Side-chain replacements in a nanobody modelled against a Nonomuraea anti-sigma factor antagonist

Target, the anti-sigma factor antagonist: MHAPFAITSEYFGDTAVISLIGELDTTRCPQLDEALGASLSGGRIHLVVDTAELTFCDSMGLRTFLDYVERARQAGGWLRMAGVRGVLRRLLDVTGVSAVVPIDPDVPTALRARLPGGDALGL

Starting nanobody (VHH): EVQLVESGGGLVQAGGSLRLSCAASGSVPRDNIMGWYRQAPGKQRVVVASIFTNGITVYSNSVKGRFTISRDNAKNTVYLQMNSLKPEDTAVYYCWLLDIYVTDYWGQGTQVTVSS

Predicted structure:
Amino acid sequence: MHAPFAITSEYFGDTAVISLIGELDTTRCPQLDEALGASLSGGRIHLVVDTAELTFCDSMGLRTFLDYVERARQAGGWLRMAGVRGVLRRLLDVTGVSAVVPIDPDVPTALRARLPGGDALGL
Amino acid sequence: EVQLVESGGGLVQAGGSLRLSCAASGSVPRDNIMGWYRQAPGKQRVVVASIFTNGITVYSNSVKGRFTISRDNAKNTVYLQMNSLKPEDTAVYYCWLLDIYVTDYWGQGTQVTVSS
Repeated sequence: MHAPFAITSEYFGDTAVISLIGELDTTRCPQLDEALGASLSGGRIHLVVDTAELTFCDSMGLRTFLDYVERARQAGGWLRMAGVRGVLRRLLDVTGVSAVVPIDPDVPTALRARLPGGDALGL
Repeated sequence: EVQLVESGGGLVQAGGSLRLSCAASGSVPRDNIMGWYRQAPGKQRVVVASIFTNGITVYSNSVKGRFTISRDNAKNTVYLQMNSLKPEDTAVYYCWLLDIYVTDYWGQGTQVTVSS
């Protein structure tokens, strides 16, 4: 039997929160690619990937995140990761990705990063 | 098991260049990440650059723009071209390979010394 894997998406203006639940491996990377790609195509240039319920991630999963870091940057936005722990935390640290991809403790913190670089007025 | 053999370290003047090589042999996993760490005197070992089998690269901010990592998948060999070297780049450089199932392999390290 397959380990369960689910993606949910929530939209807040030009920001998408993509929540990952379960195990992300090579066979599940197309689902992630579709969700992130649809978000960018829909004008959500700020991507928050919520990994708090992600229990496994392999190198293909990490590759997918990196592809979208660059795609979001090219669109004038960003990709941030929230709730990183476990195997994903180790992969990001040992590969050096954690030094170049913003990592926040939770989604609310990640969402604040769209200010003031987003549409917020710093009055 | 996997064995990593580094070469190319040495002494160079500031502003100069060196190229490191690391060949992996043995039971090398098809999907892996290779890279370089360095450990300066009195400091912790830190990642310098990483490269995936599909060619995606990651650089630490301190070397971005000066160092280039590359790999030859047919030879299971990773290279680090180090340009515009500075005294603060002086360290032991370690080749590193990560199996996607969380097994690390390390080379013995090669000394790079950059004199002013």

In the starting model, binder CDR2 lay against target helix residues L62, R63 and L66 and the T95–V97 stretch. Binder I33, in CDR1, touched target S59 and T95, while CDR3 reached target R90, V94 and T95. Numbering runs sequentially along each chain and follows no antibody scheme. All structures and binding changes came from a model's predictions of each mutant's interface, and none was measured.

1. F52Y, in CDR2, made the modelled interface deteriorate sharply relative to the starting sequence, the initial working design. Binder F52 had packed against target L62 and L66, whereas the mutant could not be placed reliably. The added hydroxyl may have been poorly accommodated beside these leucines.

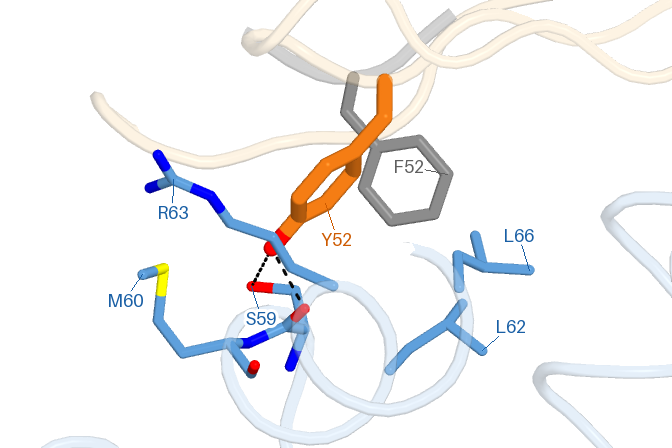
F52Y near target L62, R63 and L66, with the old side chain in gray, the new one in orange and target residues in blue. Each close-up shows one of several predicted models, with close polar atoms joined by dashes; the text counts only contacts that most of the models share.

2. I56D, also in CDR2, was computed to be unfavorable. Isoleucine had rested on target L66, and the mutant's binding geometry was uncertain. A carboxylate was probably a poor substitute against this nonpolar side chain.

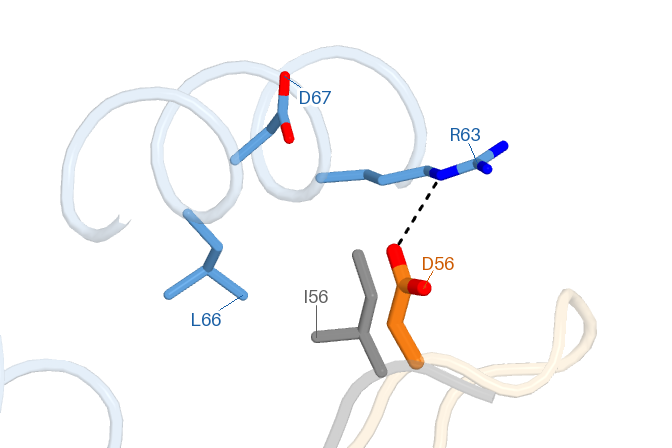
I56D with target R63, L66 and D67.

3. With F52E, predicted affinity fell steeply. No dependable pose emerged, but glutamate would remove the ring that met target L62 and L66 and introduce a charge that is costly to bury.

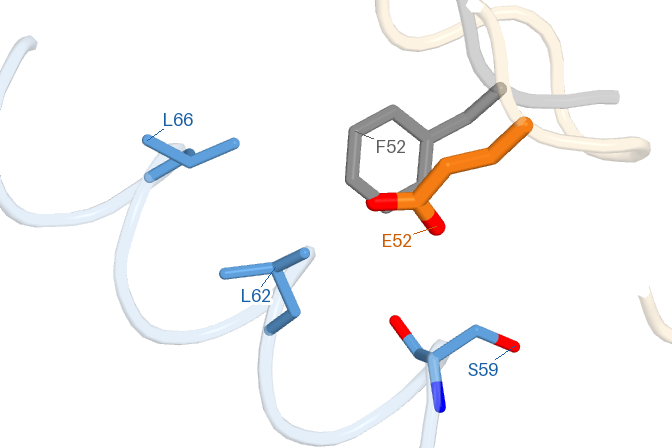
F52E beside target S59, L62 and L66.

4. Y101M, in CDR3, left predicted affinity essentially unchanged and was not kept. Neither side chain held a steady target contact, which may explain the tolerance. Binder S50 lost its packing against target T95 without evident cost.

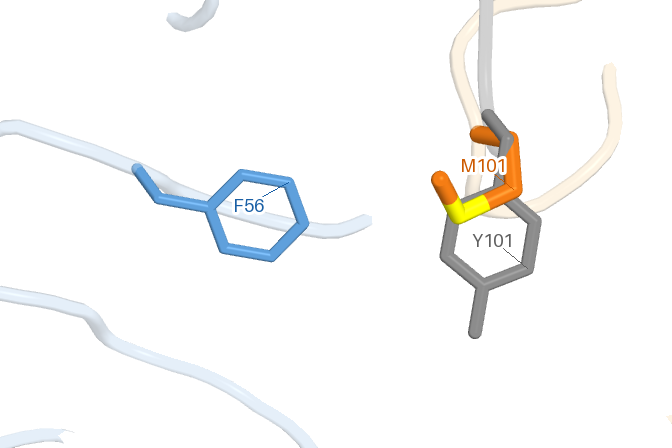
Y101M with target F56.

5. The predicted effect of D104K, in CDR3, was negative. Aspartate had formed a salt bridge with target R90. Lysine would face that arginine with a like charge, although the mutant's pose was too uncertain to confirm repulsion.

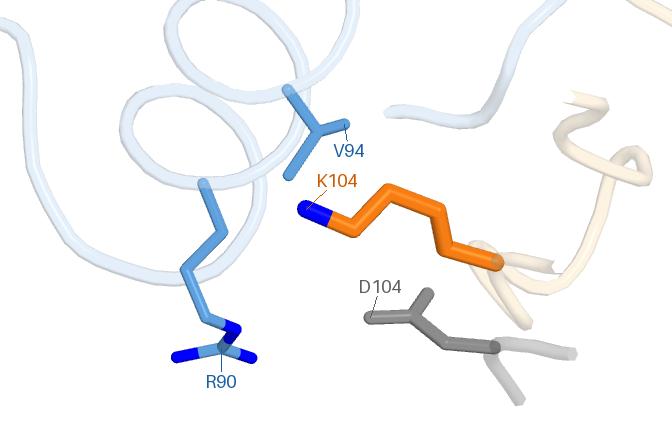
D104K near target R90 and V94.

6. S50N+V102S+D104N was computed to be strongly unfavorable. Binder S50, in CDR2, had packed against target T95 and hydrogen-bonded to its backbone, while binder V102 and D104 had engaged target R90 through packing and charge. The mutant lacked a reliable pose, and no single replacement could be blamed.

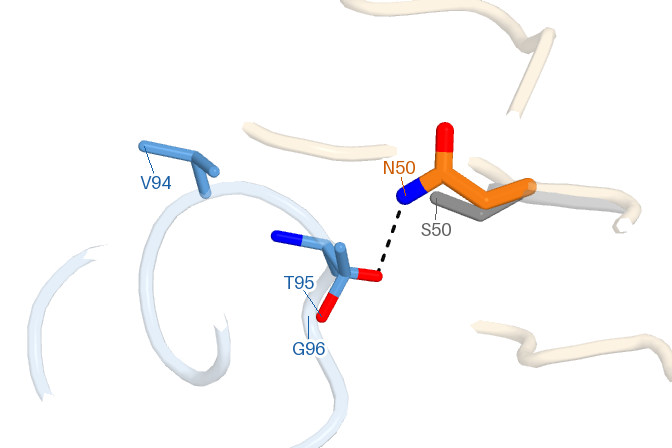
S50N with target V94, T95 and G96.

7. I56V+L98D+D104M had a neutral predicted effect and was not retained. Packing at binder position 56 shifted from target L66 to R63. In CDR3, M104 gave up the salt bridge to target R90 and met V94, while D98 formed a bridge to R90, which leucine had only grazed. Binder Y101 also gained contacts with target F56 and the C57 backbone. The relocated salt bridge may have compensated for the lost one.

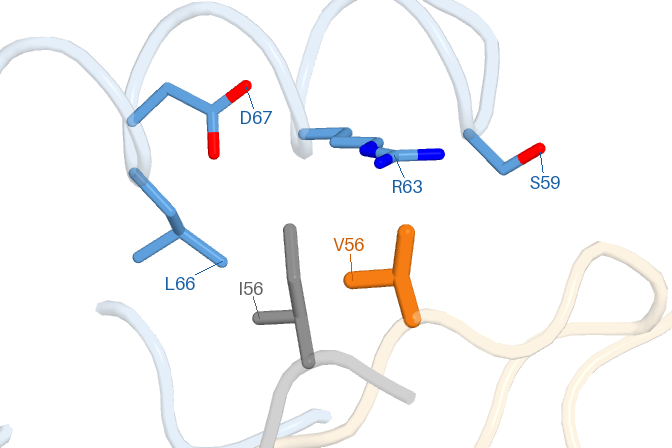
I56V among target S59, R63, L66 and D67.

8. Under D31N+S50N+I100T, the modelled interface deteriorated greatly. Binder D31 (CDR1) and I100 (CDR3) had only brushed target S59, whereas binder S50 had bonded to the target T95 backbone. New contacts could not be assigned. Its recurrence from mutant 6 made S50N a suspect, but it was never tested alone.

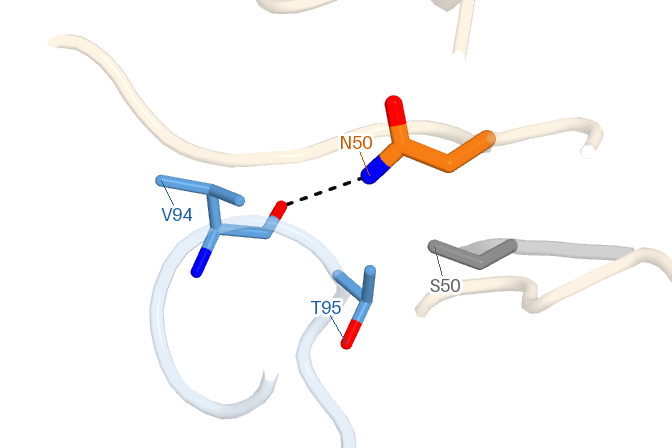
S50N beside target V94 and T95.

9. F52H had a strongly negative predicted effect. The ring facing target L62 and L66 became smaller and more polar, and no trustworthy pose resulted. Together with the tyrosine and glutamate mutants, this suggested that the position needed a nonpolar surface, with aromaticity alone insufficient.

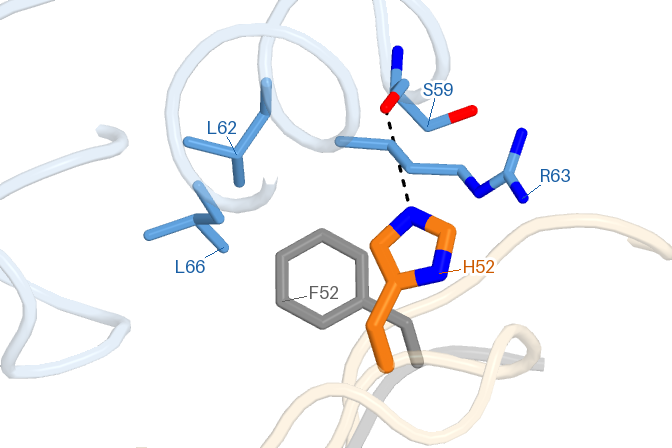
F52H with target S59, L62, R63 and L66.

10. Predicted affinity fell sharply with I56R+V58A+D104V. The original residues had contacted target L66, G96 and V97, and R90, respectively. The mutant's placement was unresolved, so reduced packing, a positive charge near target R63 and loss of the salt bridge all remained possible causes.

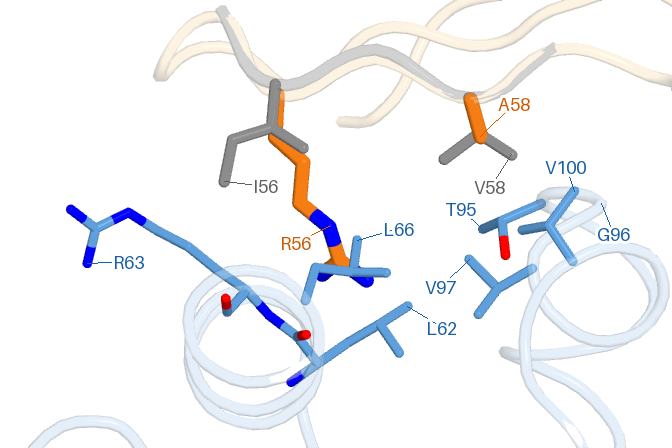
I56R+V58A, superimposed on the earlier design's pose, with target R63, L66, G96 and V97.

11. With S50T, the modelled interface improved, and this mutant became the working design. Like serine, threonine packed against target T95 and hydrogen-bonded to its backbone. The contacts alone did not explain the gain, though the extra methyl group may have filled space or steadied the hydroxyl.

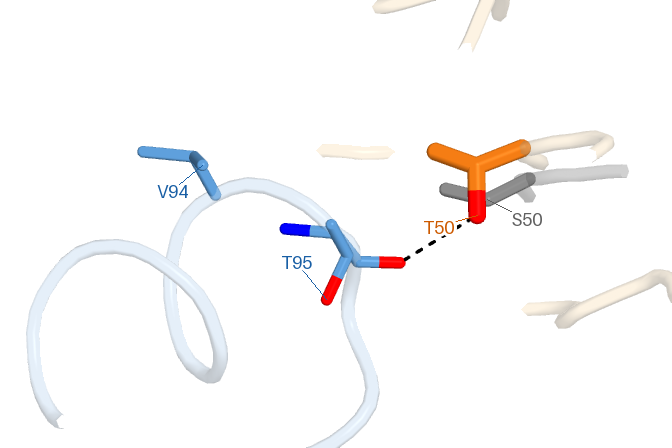
S50T near target V94 and T95.

12. V102N, in CDR3, made predicted affinity rise substantially and was carried forward. Valine had no persistent target contact in the S50T background. Asparagine hydrogen-bonded to the backbone of target C57, and its own backbone bonded to target R90, although binder I33 lost its packing on target T95. An amide plausibly suited the exposed loop backbone, to which valine's side chain could not bond.

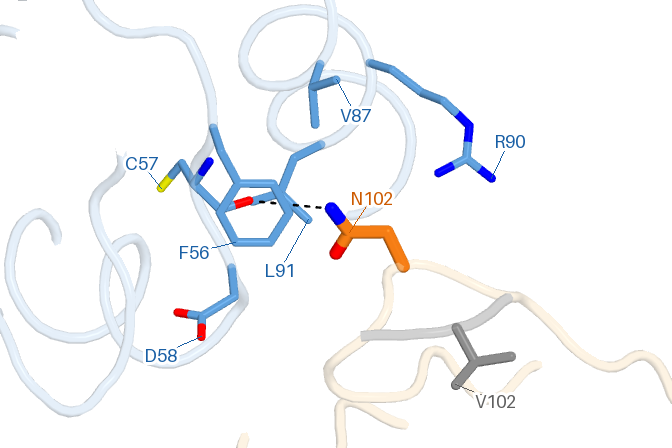
V102N, with the old binder superimposed on the new pose, beside target C57, D58, R90 and L91.

13. P29E+I33H+T53N was computed to be favorable, and all three replacements entered the working design. In CDR1, position 29 made no steady contact before or after. Where I33 had simply packed against target S59, H33 hydrogen-bonded to its side chain and backbone and leaned on target R63. In CDR2, N53 packed against target M60 and bonded to R63, whereas threonine had lacked a stable partner. Binder F52 also gained target T95 and V97, and binder N54 bonded to target D67. The added polar network probably helped, but individual contributions were not separated.

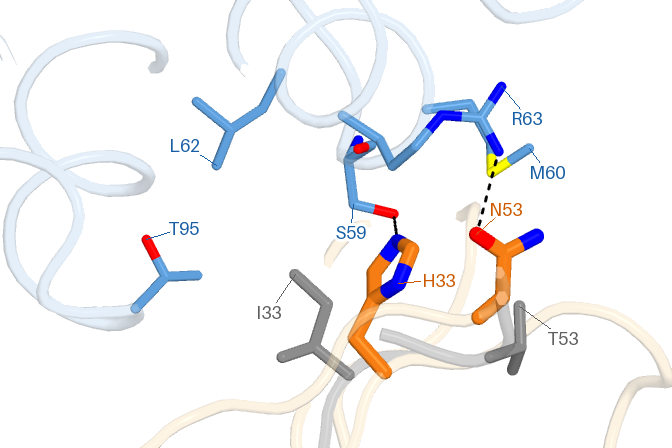
I33H+T53N with target S59, M60, L62, R63 and T95.

14. I100G, in CDR3, was computed to be about neutral and was not adopted. Isoleucine had packed against target M60, while glycine only skimmed target D58 and S59. That packing appeared dispensable, perhaps because binder D31 and N53 also covered the methionine.

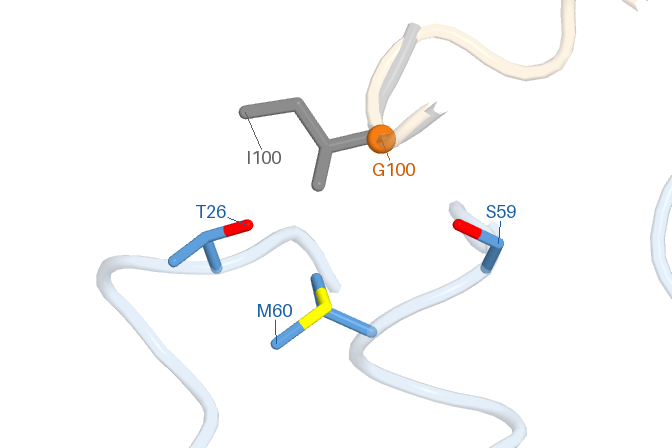
I100G near target T26, S59 and M60.

15. T50Y caused the modelled interface to deteriorate severely. Threonine had held its hydroxyl against the backbone of target T95, and the mutant yielded no credible pose. Tyrosine was probably too bulky, with its hydroxyl too far out to make the same bond.

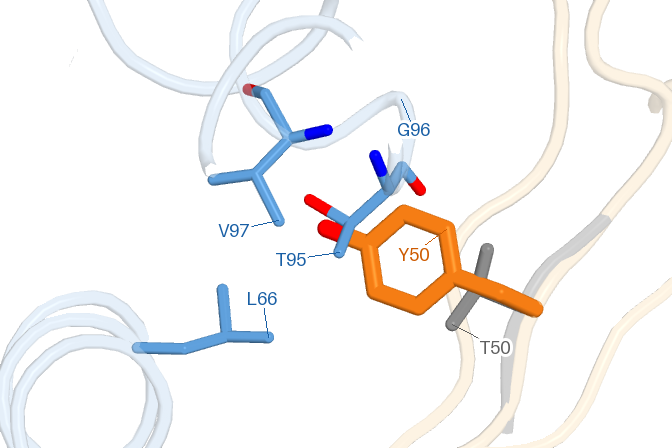
T50Y, superimposed on the earlier design's pose, with target L66, T95, G96 and V97.

16. Predicted affinity fell with L98I. In the working design, this CDR3 leucine packed against target S59, but isoleucine made only marginal contact with S59 and L91. Binder H33 also lost its bond to the target S59 side chain. Branching nearer the backbone may have disturbed the fit around that serine.

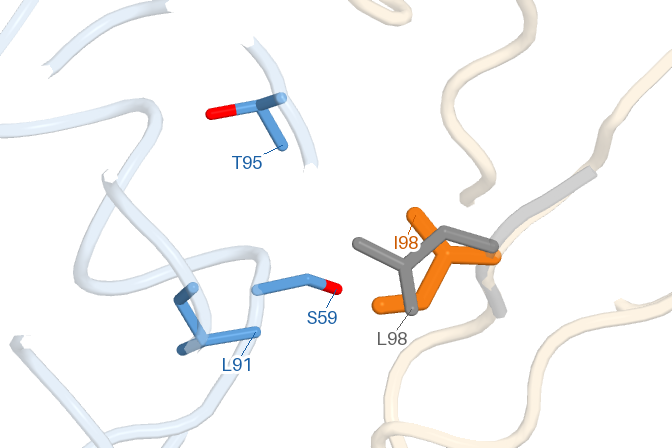
L98I beside target S59, L91 and T95.

17. For D31N+H33Y+N102V, the predicted effect was strongly negative. Binder D31 had touched target M60, and binder H33 had bonded to target S59. Binder N102 had by then bonded to the backbones of target C57 and S59 and packed against D58 and L91. Disruption of these bonds was a likely cause, but the pose was uncertain and the replacements came together.

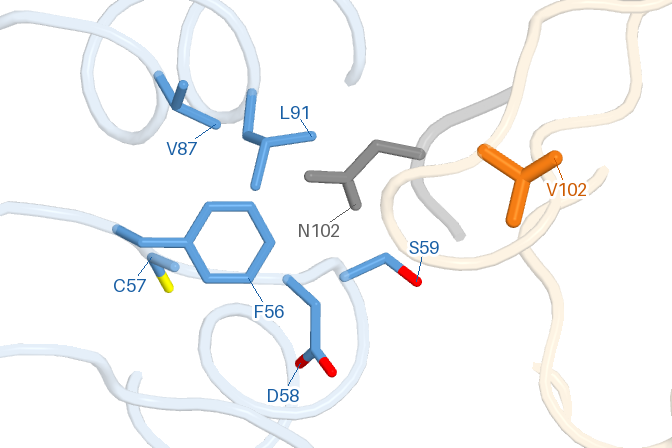
N102V, superimposed on the earlier design's pose, with target C57, D58, S59 and L91.

18. The reversion T50S was computed to be highly unfavorable. Serine kept both the packing and the backbone bond with target T95, yet binder H33, F52 and N53 lost packing against target R63, V97 and M60, respectively. The threonine methyl may therefore have helped to seat the wider interface.

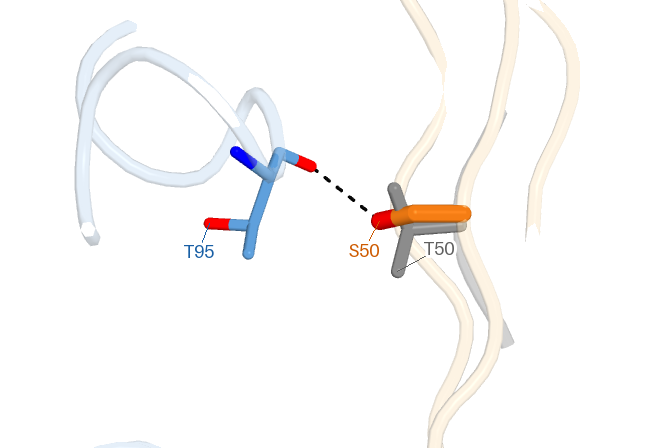
T50S with target T95.

The best design was mutant 13, carrying P29E+I33H+S50T+T53N+V102N. Its interface was predicted with confidence and was computed to be much more favorable than the starting one.

Final sequence: EVQLVESGGGLVQAGGSLRLSCAASGSVERDNHMGWYRQAPGKQRVVVATIFNNGITVYSNSVKGRFTISRDNAKNTVYLQMNSLKPEDTAVYYCWLLDIYNTDYWGQGTQVTVSS

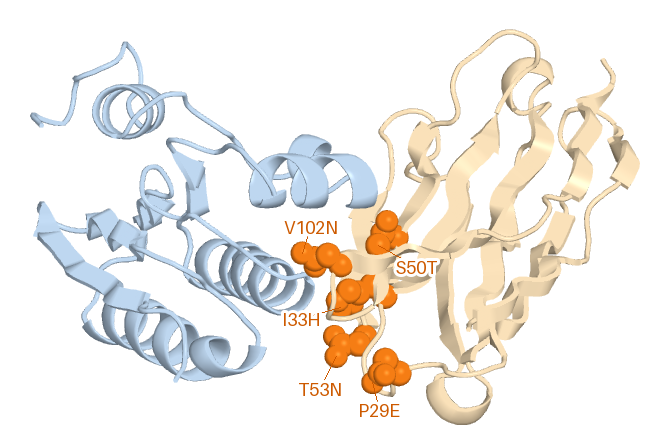
The whole final complex, with the target in pale blue, the binder in pale orange and side chains that differ from the start as orange spheres.

Overall, the predictions favored a nonpolar center flanked by hydrogen bonds. Phenylalanine at binder position 52 covered target L62, R63, L66, T95 and V97, and hydrophobic binder residues I56, V58 and W96 extended the packing. Threonine was preferred at binder position 50, bonding to the target T95 backbone, while framework Y37 bonded to that of target V94. Polar binder side chains suited the rest: H33 at target S59, N53 and N54 at target R63 and D67, and N102 along the target backbone at C57 and S59.

The predictions disfavored more polar residues at binder position 52, aspartate at 56, serine or tyrosine in place of T50, and isoleucine in place of L98. Lysine at 104 was unfavorable in the starting background, although the salt bridge to target R90 was not among the final contacts. Binder positions 100 and 101 each tolerated the one replacement tested there alone.